Editing a minibinder against a bacterial mRNA interferase

The target is a bacterial mRNA interferase, with this sequence: MVRGDIYDARLSPVEGSEQAGTRPVVIVSRDAINHNSPVIVVIPLTDAANVRRVYPNNVPIPSGEGGLTLDSVALAGQVRAIAVTRLVRRRGALPPATMSAIDRALRITLDL

The starting binder has this sequence: MSSEEEKEFVKMILEKAKKYYDEGKYENAIFLLKFVIADGNPDTKELRKEARKILKEVEAEMS

In silico complex, binder last:
Amino acid sequence: MVRGDIYDARLSPVEGSEQAGTRPVVIVSRDAINHNSPVIVVIPLTDAANVRRVYPNNVPIPSGEGGLTLDSVALAGQVRAIAVTRLVRRRGALPPATMSAIDRALRITLDL
Amino acid sequence: MSSEEEKEFVKMILEKAKKYYDEGKYENAIFLLKFVIADGNPDTKELRKEARKILKEVEAEMS
């Protein structure tokens, strides 16, 4: 599992949300963390149809990238740490251009 | 986010859409073009104008 991989992951709700089971995420932690830590950092994806307003830290990911079957949006504002045991299956890897957009969205989110 | 940083981000998405268009992946291009067009920052006006023009071209190719 490496940076830029898309996995299905079981995400727990934090407050007031129904647990939806499996959601796609993109791995954004550095590979030294990915290979040595029980906890990694991910950005969750949502179906583009669920996005009512576009924010500057939202990254569009067209269907077919990373093994995704639907047009999706990466929600960099919801970057979070998860246990590696929450990863279910690998869908694929994002192309470099999409990972560059992810990188920039994280910089926007974190004011770096 | 600075206005310049937002313009660079929107430009990156637009360039990716153009690449999909050149590859004949029209549905992927349309998704990205609509994403650019939805940007609300006044400073991306010219990028949004270009995206609307390209969107018309892509839709014409699909008819």

All structures and outcomes here are computed, with binding judged from predicted complexes rather than measured.

When E8D/M12N/K16S/F31L is introduced into the starting binder, the complex is predicted to be much weaker. In the start, helix 1 uses E8 for a salt bridge to target R104, M12 to cover target S100 and A101, and K16 for a salt bridge to target E65 and a hydrogen bond to target T98. On helix 2, F31 rests against target A48, P60, I61, P62 and D71. All these side chains shrink, which plausibly costs both reach and buried surface. The variant has no reliable placement on the target, so its new contacts are unknown. The start remains the running best.

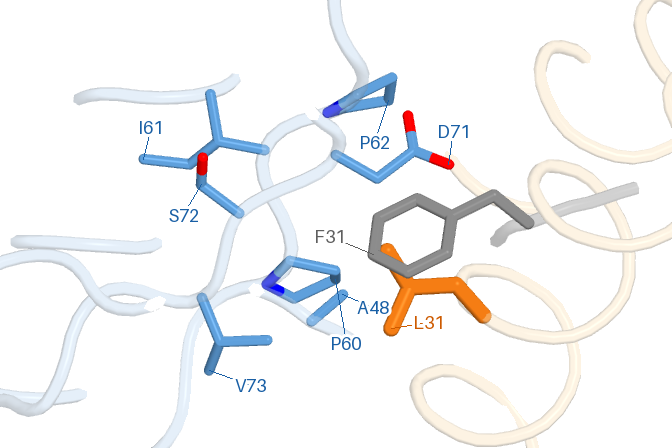
F31L beside target A48, P60, I61, P62 and D71, with the old side chain gray, the new one orange and target residues blue. Here and below, any dashes link polar atoms that lie close in one sampled model; some don't hold up in repeat predictions, and the text doesn't count them.

Note that E8Y/K16E/Y20M/F31M is expected to weaken the complex greatly, and it is not kept. Binder Y20 normally lies against target P62 and hydrogen-bonds to target E65. Methionine lacks its hydroxyl, while K16E puts a negative charge where a positive one faced that same glutamate. Losing the charge at binder position 8 and the ring at 31 may add to the cost, although no dependable pose emerges to confirm this.

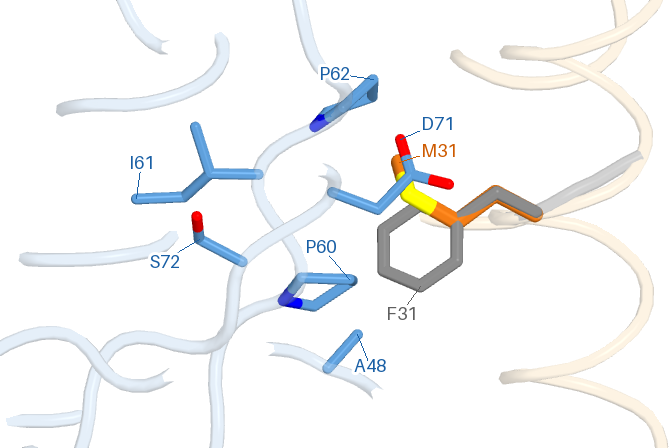
F31M, overlaid on the earlier pose, near target A48, P60, I61, P62 and D71.

Here is the prediction for E8D/F9L/F31Y/F35D: binding is sharply down. In the running best, F9 touches target V59, A101 and R104, and F35 sits against target V54, N58 and P60. Aspartate at 35 brings a charge to a largely nonpolar patch, where shedding water would be costly. F31Y preserves a ring, but with the docking uncertain and other edits present, its own effect cannot be read. The start stays.

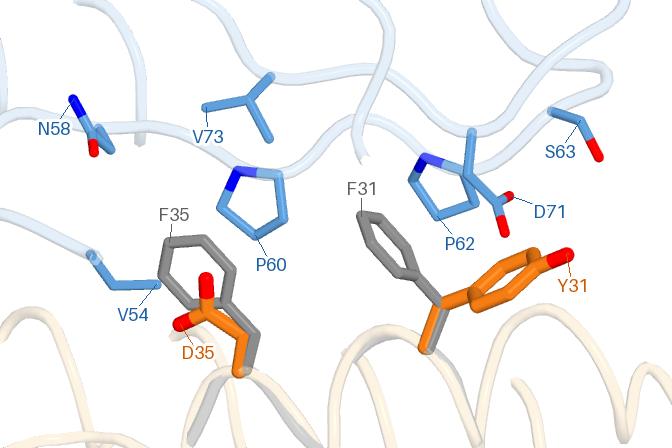
F31Y and F35D, overlaid on the earlier pose, with target V54, N58, P60, P62 and D71.

With E8V/M12I/F31V/A38F, the modelled complex is far weaker and its arrangement unresolved. Valine can neither pair with target R104 as binder E8 does nor span the surface under binder F31. Valine and isoleucine also branch close to the backbone, which tends to suit helices less well. A38F adds bulk at a helix 2 position that had no consistent target contact. None of these edits is carried forward.

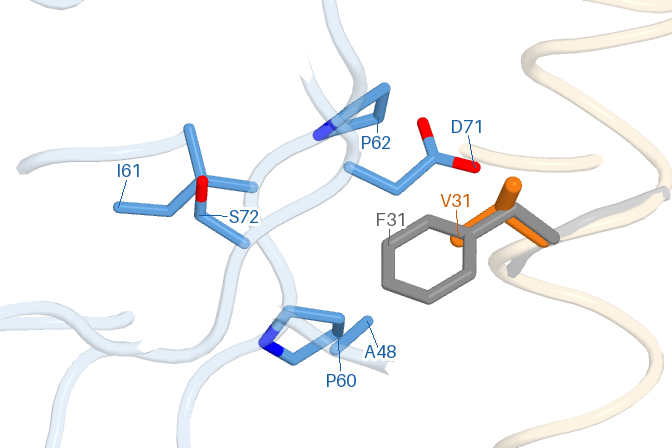
F31V, overlaid on the earlier pose, beside target A48, P60, I61, P62 and D71.

E8K/F9L/F31L/F35Y is expected to weaken the complex severely, leaving the start in place. E8K turns an attraction to target R104 into a likely repulsion. The leucines at binder positions 9 and 31 stay hydrophobic but give up flat aromatic faces, and tyrosine at 35 adds a hydroxyl near target V54 and P60. Any of these could matter, as the prediction settles on no clear binding mode.

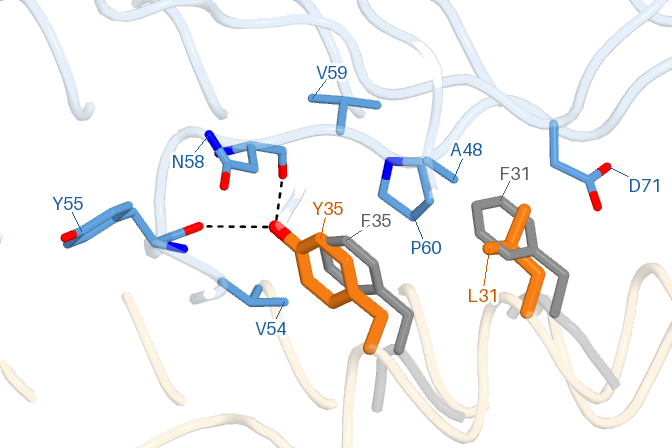
F31L and F35Y with target A48, V54, N58, P60 and D71.

For M1H/F9Y/F31I/L32I, the computed verdict is that binding is down, plainly though less steeply than in the earlier variants. Binder M1, in the N-terminal loop, touches target P56 and I108, while binder L32 joins F31 over target P60 and P62. The edits make positions 1 and 9 more polar and reshape the helix 2 pair, perhaps spoiling a close nonpolar fit. The pose is again uncertain, so contacts cannot explain the milder loss. The start is retained.

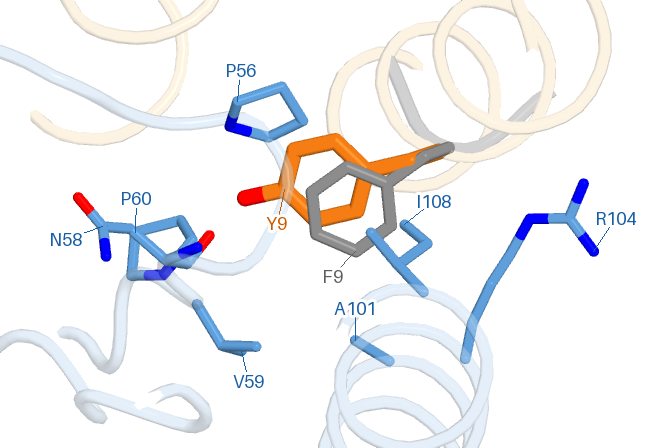
F9Y, overlaid on the earlier pose, among target P56, V59, A101, R104 and I108.

When M1F/E6N/F35V/A38G is introduced, the complex is predicted to be much tighter. Binder F1 keeps the methionine's contacts with target P56 and I108 and extends to Y55 and N57, a sensible setting for a ring that can lie against proline and tyrosine. Binder V35 still meets target V54 and P60 but lets go of N58. Binder N6 only grazes target P56, as the glutamate did, and binder G38 now brushes target R53.

The unedited binder F9 also changes partners, leaving target V59, A101 and R104 for V54, Y55 and P56. One reading is that the smaller residue at 35 makes room for F9 to join F1 on this target loop. No edit is tested alone, so the credit belongs to the set, which becomes the running best.

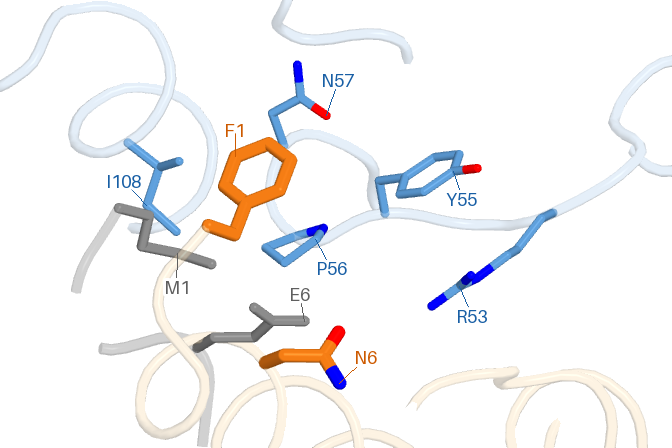
M1F and E6N with target R53, Y55, P56, N57 and I108.

Note that F1Y/E5D/F9M/F31V, made on this new running best, is expected to weaken the complex greatly. It adds a hydroxyl to the ring at binder position 1 and removes the rings at 9 and 31, so aromatic packing may suffer at both the target's Y55–P56 and P60–P62 patches. Binder E5 makes a backbone hydrogen bond with target R104. Whether aspartate preserves it is unknown, since the variant cannot be docked with confidence. It is set aside.

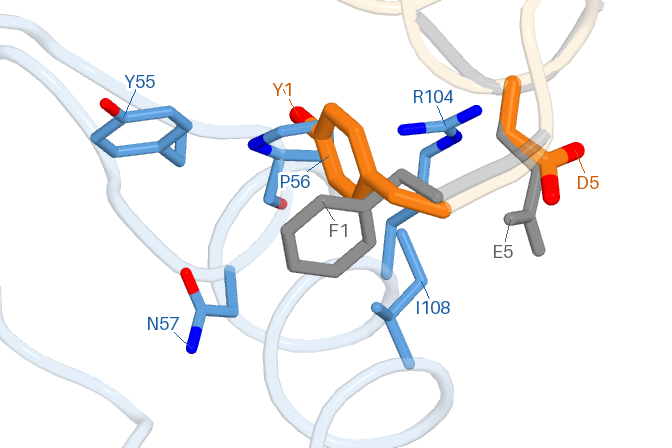
F1Y and E5D, overlaid on the earlier pose, near target Y55, P56, N57, R104 and I108.

The prediction for E5H/F9D/F31V/L32F is that binding is far down, with no trustworthy pose. F9D places a small charged group where a ring covered target V54, Y55 and P56, and E5H alters the residue bonded to target R104. On helix 2, the aromatic side chain effectively moves from position 31 to 32. That does not rescue this combination, possibly because neighboring helix positions point in different directions. The running best is unchanged.

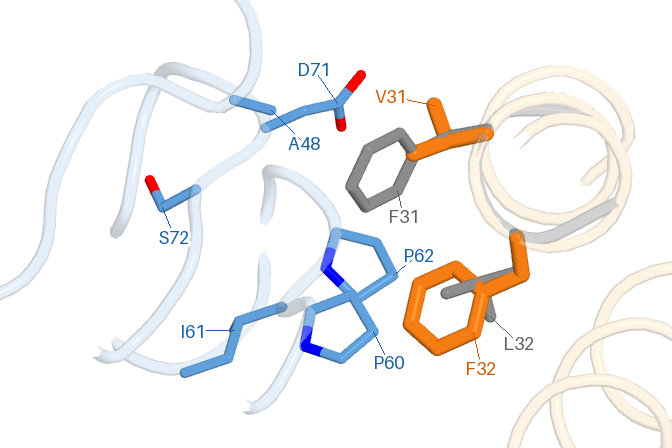
F31V and L32F, overlaid on the earlier pose, by target A48, P60, P62 and D71.

When F1I/F31L/G38A/G40R is introduced, the modelled complex is much weaker, and the edits are dropped. Aliphatic side chains replace the binder rings lying against target P56 and P60. Binder G38, on helix 2, and G40, in the following loop, both skim target R53, so an arginine at 40 could bring like charges together. These remain inferences, because the variant's position is poorly defined.

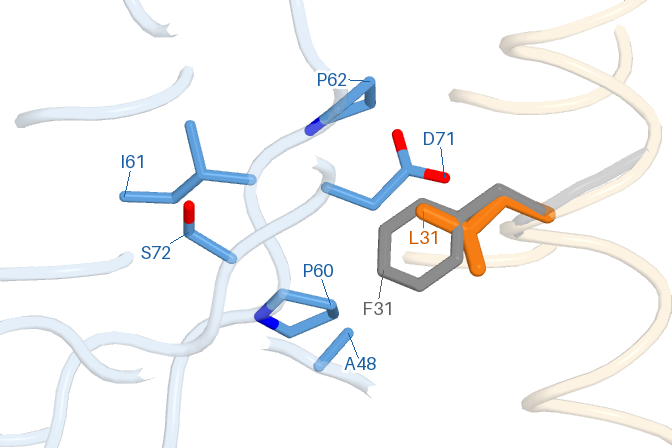
F31L, overlaid on the earlier pose, next to target A48, P60, P62 and D71.

E5D/N28Q/F31R/G38W is expected to loosen the complex considerably. Binder N28 rests on target P62 and is lengthened, while E5 is shortened near target R104. Arginine at binder position 31 might in principle pair with target D71, but it would also lay a charge across A48, P60 and P62. Tryptophan at 38 may crowd target R53. No convincing pose appears, and the running best stands.

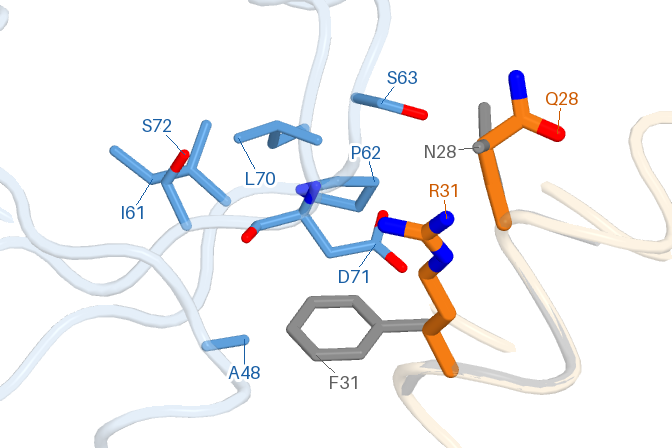
F31R and N28Q, overlaid on the earlier pose, with target A48, P62, S63 and D71.

Here is the computed call for F9Y/I13M/K16I/L32M: binding is sharply down. This time the contacts can be compared. Binder Y9 still covers target V54, Y55 and P56, and binder M13 meets target P60 just as the isoleucine did. Binder I16, however, trades the salt bridge to target E65 and the hydrogen bond to T98 for simple contact with A97. Binder M32 keeps target P60 but loses P62.

New packing of binder Y20 on target E65 and binder F31 on target I61 does not compensate. The lost lysine interactions and thinner proline coverage are the likeliest causes, though neither is isolated. The variant is not kept.

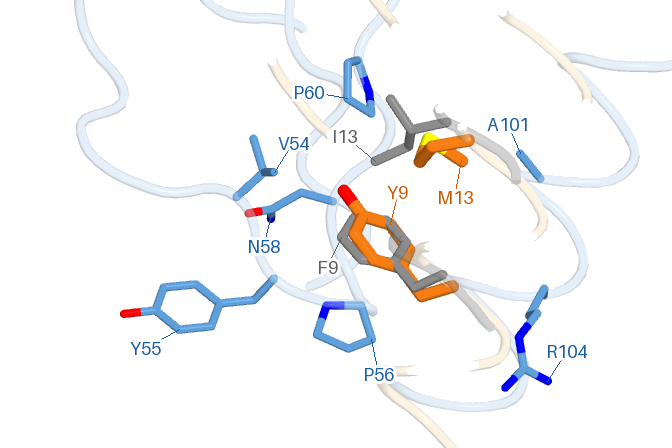
F9Y and I13M with target V54, Y55, P56 and P60.

With F1H/E8N/F9L/N41S, the complex is predicted to be far weaker and has no settled geometry. Both binder phenylalanines on target Y55 and P56 are replaced, one by a more polar ring and the other by a smaller aliphatic group, which probably erodes that patch. E8N removes a negative charge beside target R104, and N41S changes a loop residue that only just reaches target R53. The running best holds.

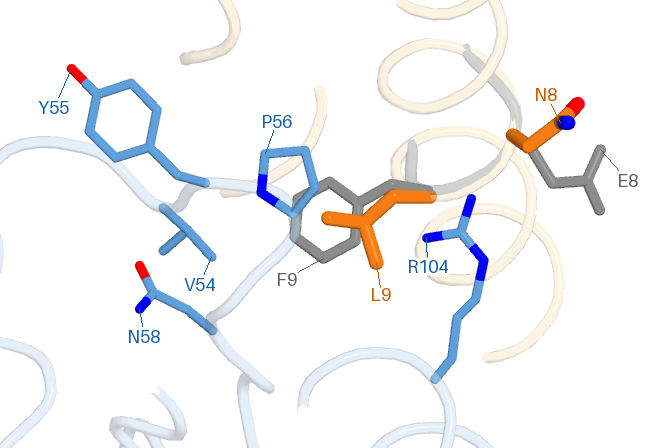
F9L and E8N, overlaid on the earlier pose, near target V54, Y55, P56 and R104.

Note that D39Q/G40T/K53R/E59L is expected to strengthen the complex, by a clear margin. Binder D39 and G40, in the loop after helix 2, previously made only glancing contact with target R53. Now binder Q39 hydrogen-bonds to the backbone of target V54, and binder T40 hydrogen-bonds to target R53. Glutamine offers more reach than aspartate and can donate a hydrogen bond, while threonine supplies a hydroxyl that glycine lacks.

Binder positions 53 and 59 lie on helix 3 and have no lasting target contact before or after. The loop bonds are therefore the likelier source of the gain, although an indirect contribution from helix 3 is possible. All four edits pass into the running best.

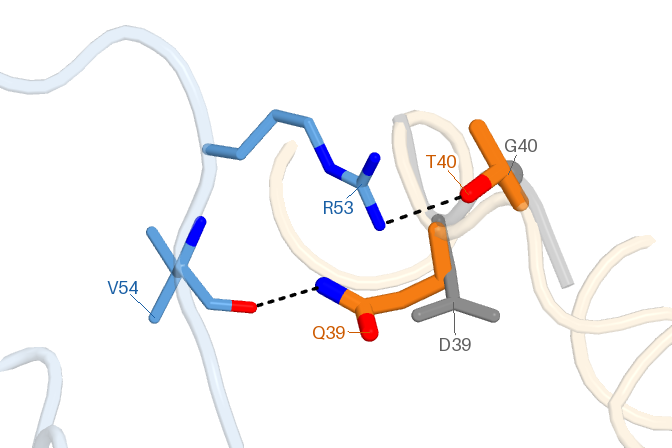
G40T and D39Q beside target R53 and V54.

For F1N/K16W/L32A/V35M, predicted binding is far down, and the binder's placement is unreliable. Asparagine at binder position 1 gives up the ring against target Y55, P56 and I108. Tryptophan at 16 cannot form the salt bridge to target E65, and alanine at 32 is probably too short to cover target P60 and P62. Methionine changes the shape that binder V35 presents to target V54 and P60. These edits are discarded.

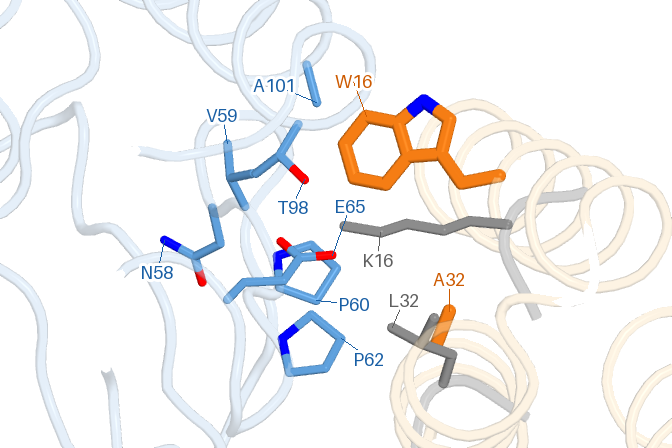
K16W and L32A with target P60, P62, E65 and T98.

When N6L/F9I/K16Q/L32I is introduced, the computed complex is much weaker, so the running best stays. Binder N6 is only at the fringe of target P56, but the other edits affect established contacts. Glutamine at 16 can hydrogen-bond yet has no charge to offer target E65, and isoleucines at 9 and 32 may fit the target's prolines less well than phenylalanine and leucine. Without a credible pose, these possibilities cannot be separated.

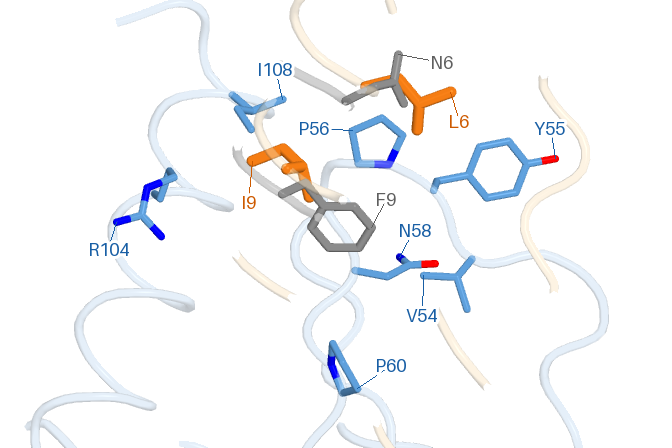
F9I and N6L, overlaid on the earlier pose, near target V54, Y55 and P56.

The best design overall combines M1F/E6N/F35V/A38G with D39Q/G40T/K53R/E59L. It has a confidently modelled interface and is predicted to bind far better than the start.

Its sequence is: FSSEENKEFVKMILEKAKKYYDEGKYENAIFLLKVVIGQTNPDTKELRKEARRILKEVLAEMS

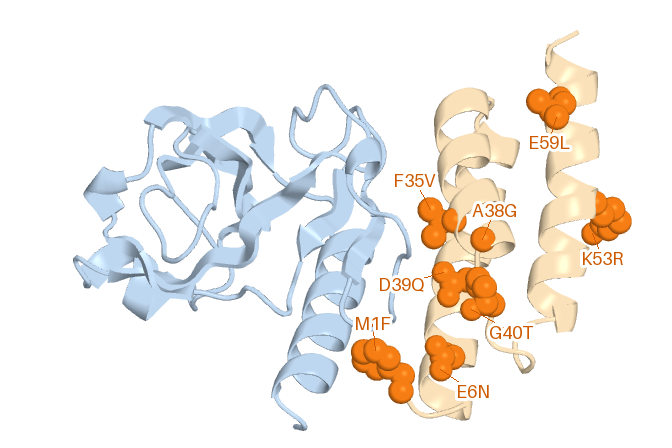
The whole final complex, with the target pale blue, the binder pale orange and side chains that differ from the start shown as orange spheres.

The predictions favor a binder that covers the target's proline-rich stretch with nonpolar side chains. Phenylalanines at binder positions 1 and 9 lie on target Y55 and P56, while I13, F31, L32 and a compact V35 gather around target P60, with N28 and Y20 extending the cover over P62. Binder M12 rests on target A101 and R104. Around this core, the models favor matched polar partners: binder E5 and E8 at target R104, a positive K16 at target E65 and T98, the Y20 hydroxyl at E65, and neutral hydrogen-bonding Q39 and T40 at target V54 and R53.

The predictions argue against putting charges on the nonpolar patches or facing target R104 and E65 with like charges. Every variant that replaces binder E8, F9, K16, F31 or L32 is predicted to bind worse, even when the substitution looks conservative. Because edits always come in groups, this supports preserving those residues without proving each one essential. The predicted gains come with that set left intact and the N-terminus, the end of helix 2 and the following loop fitted to the target's R53–N57 loop.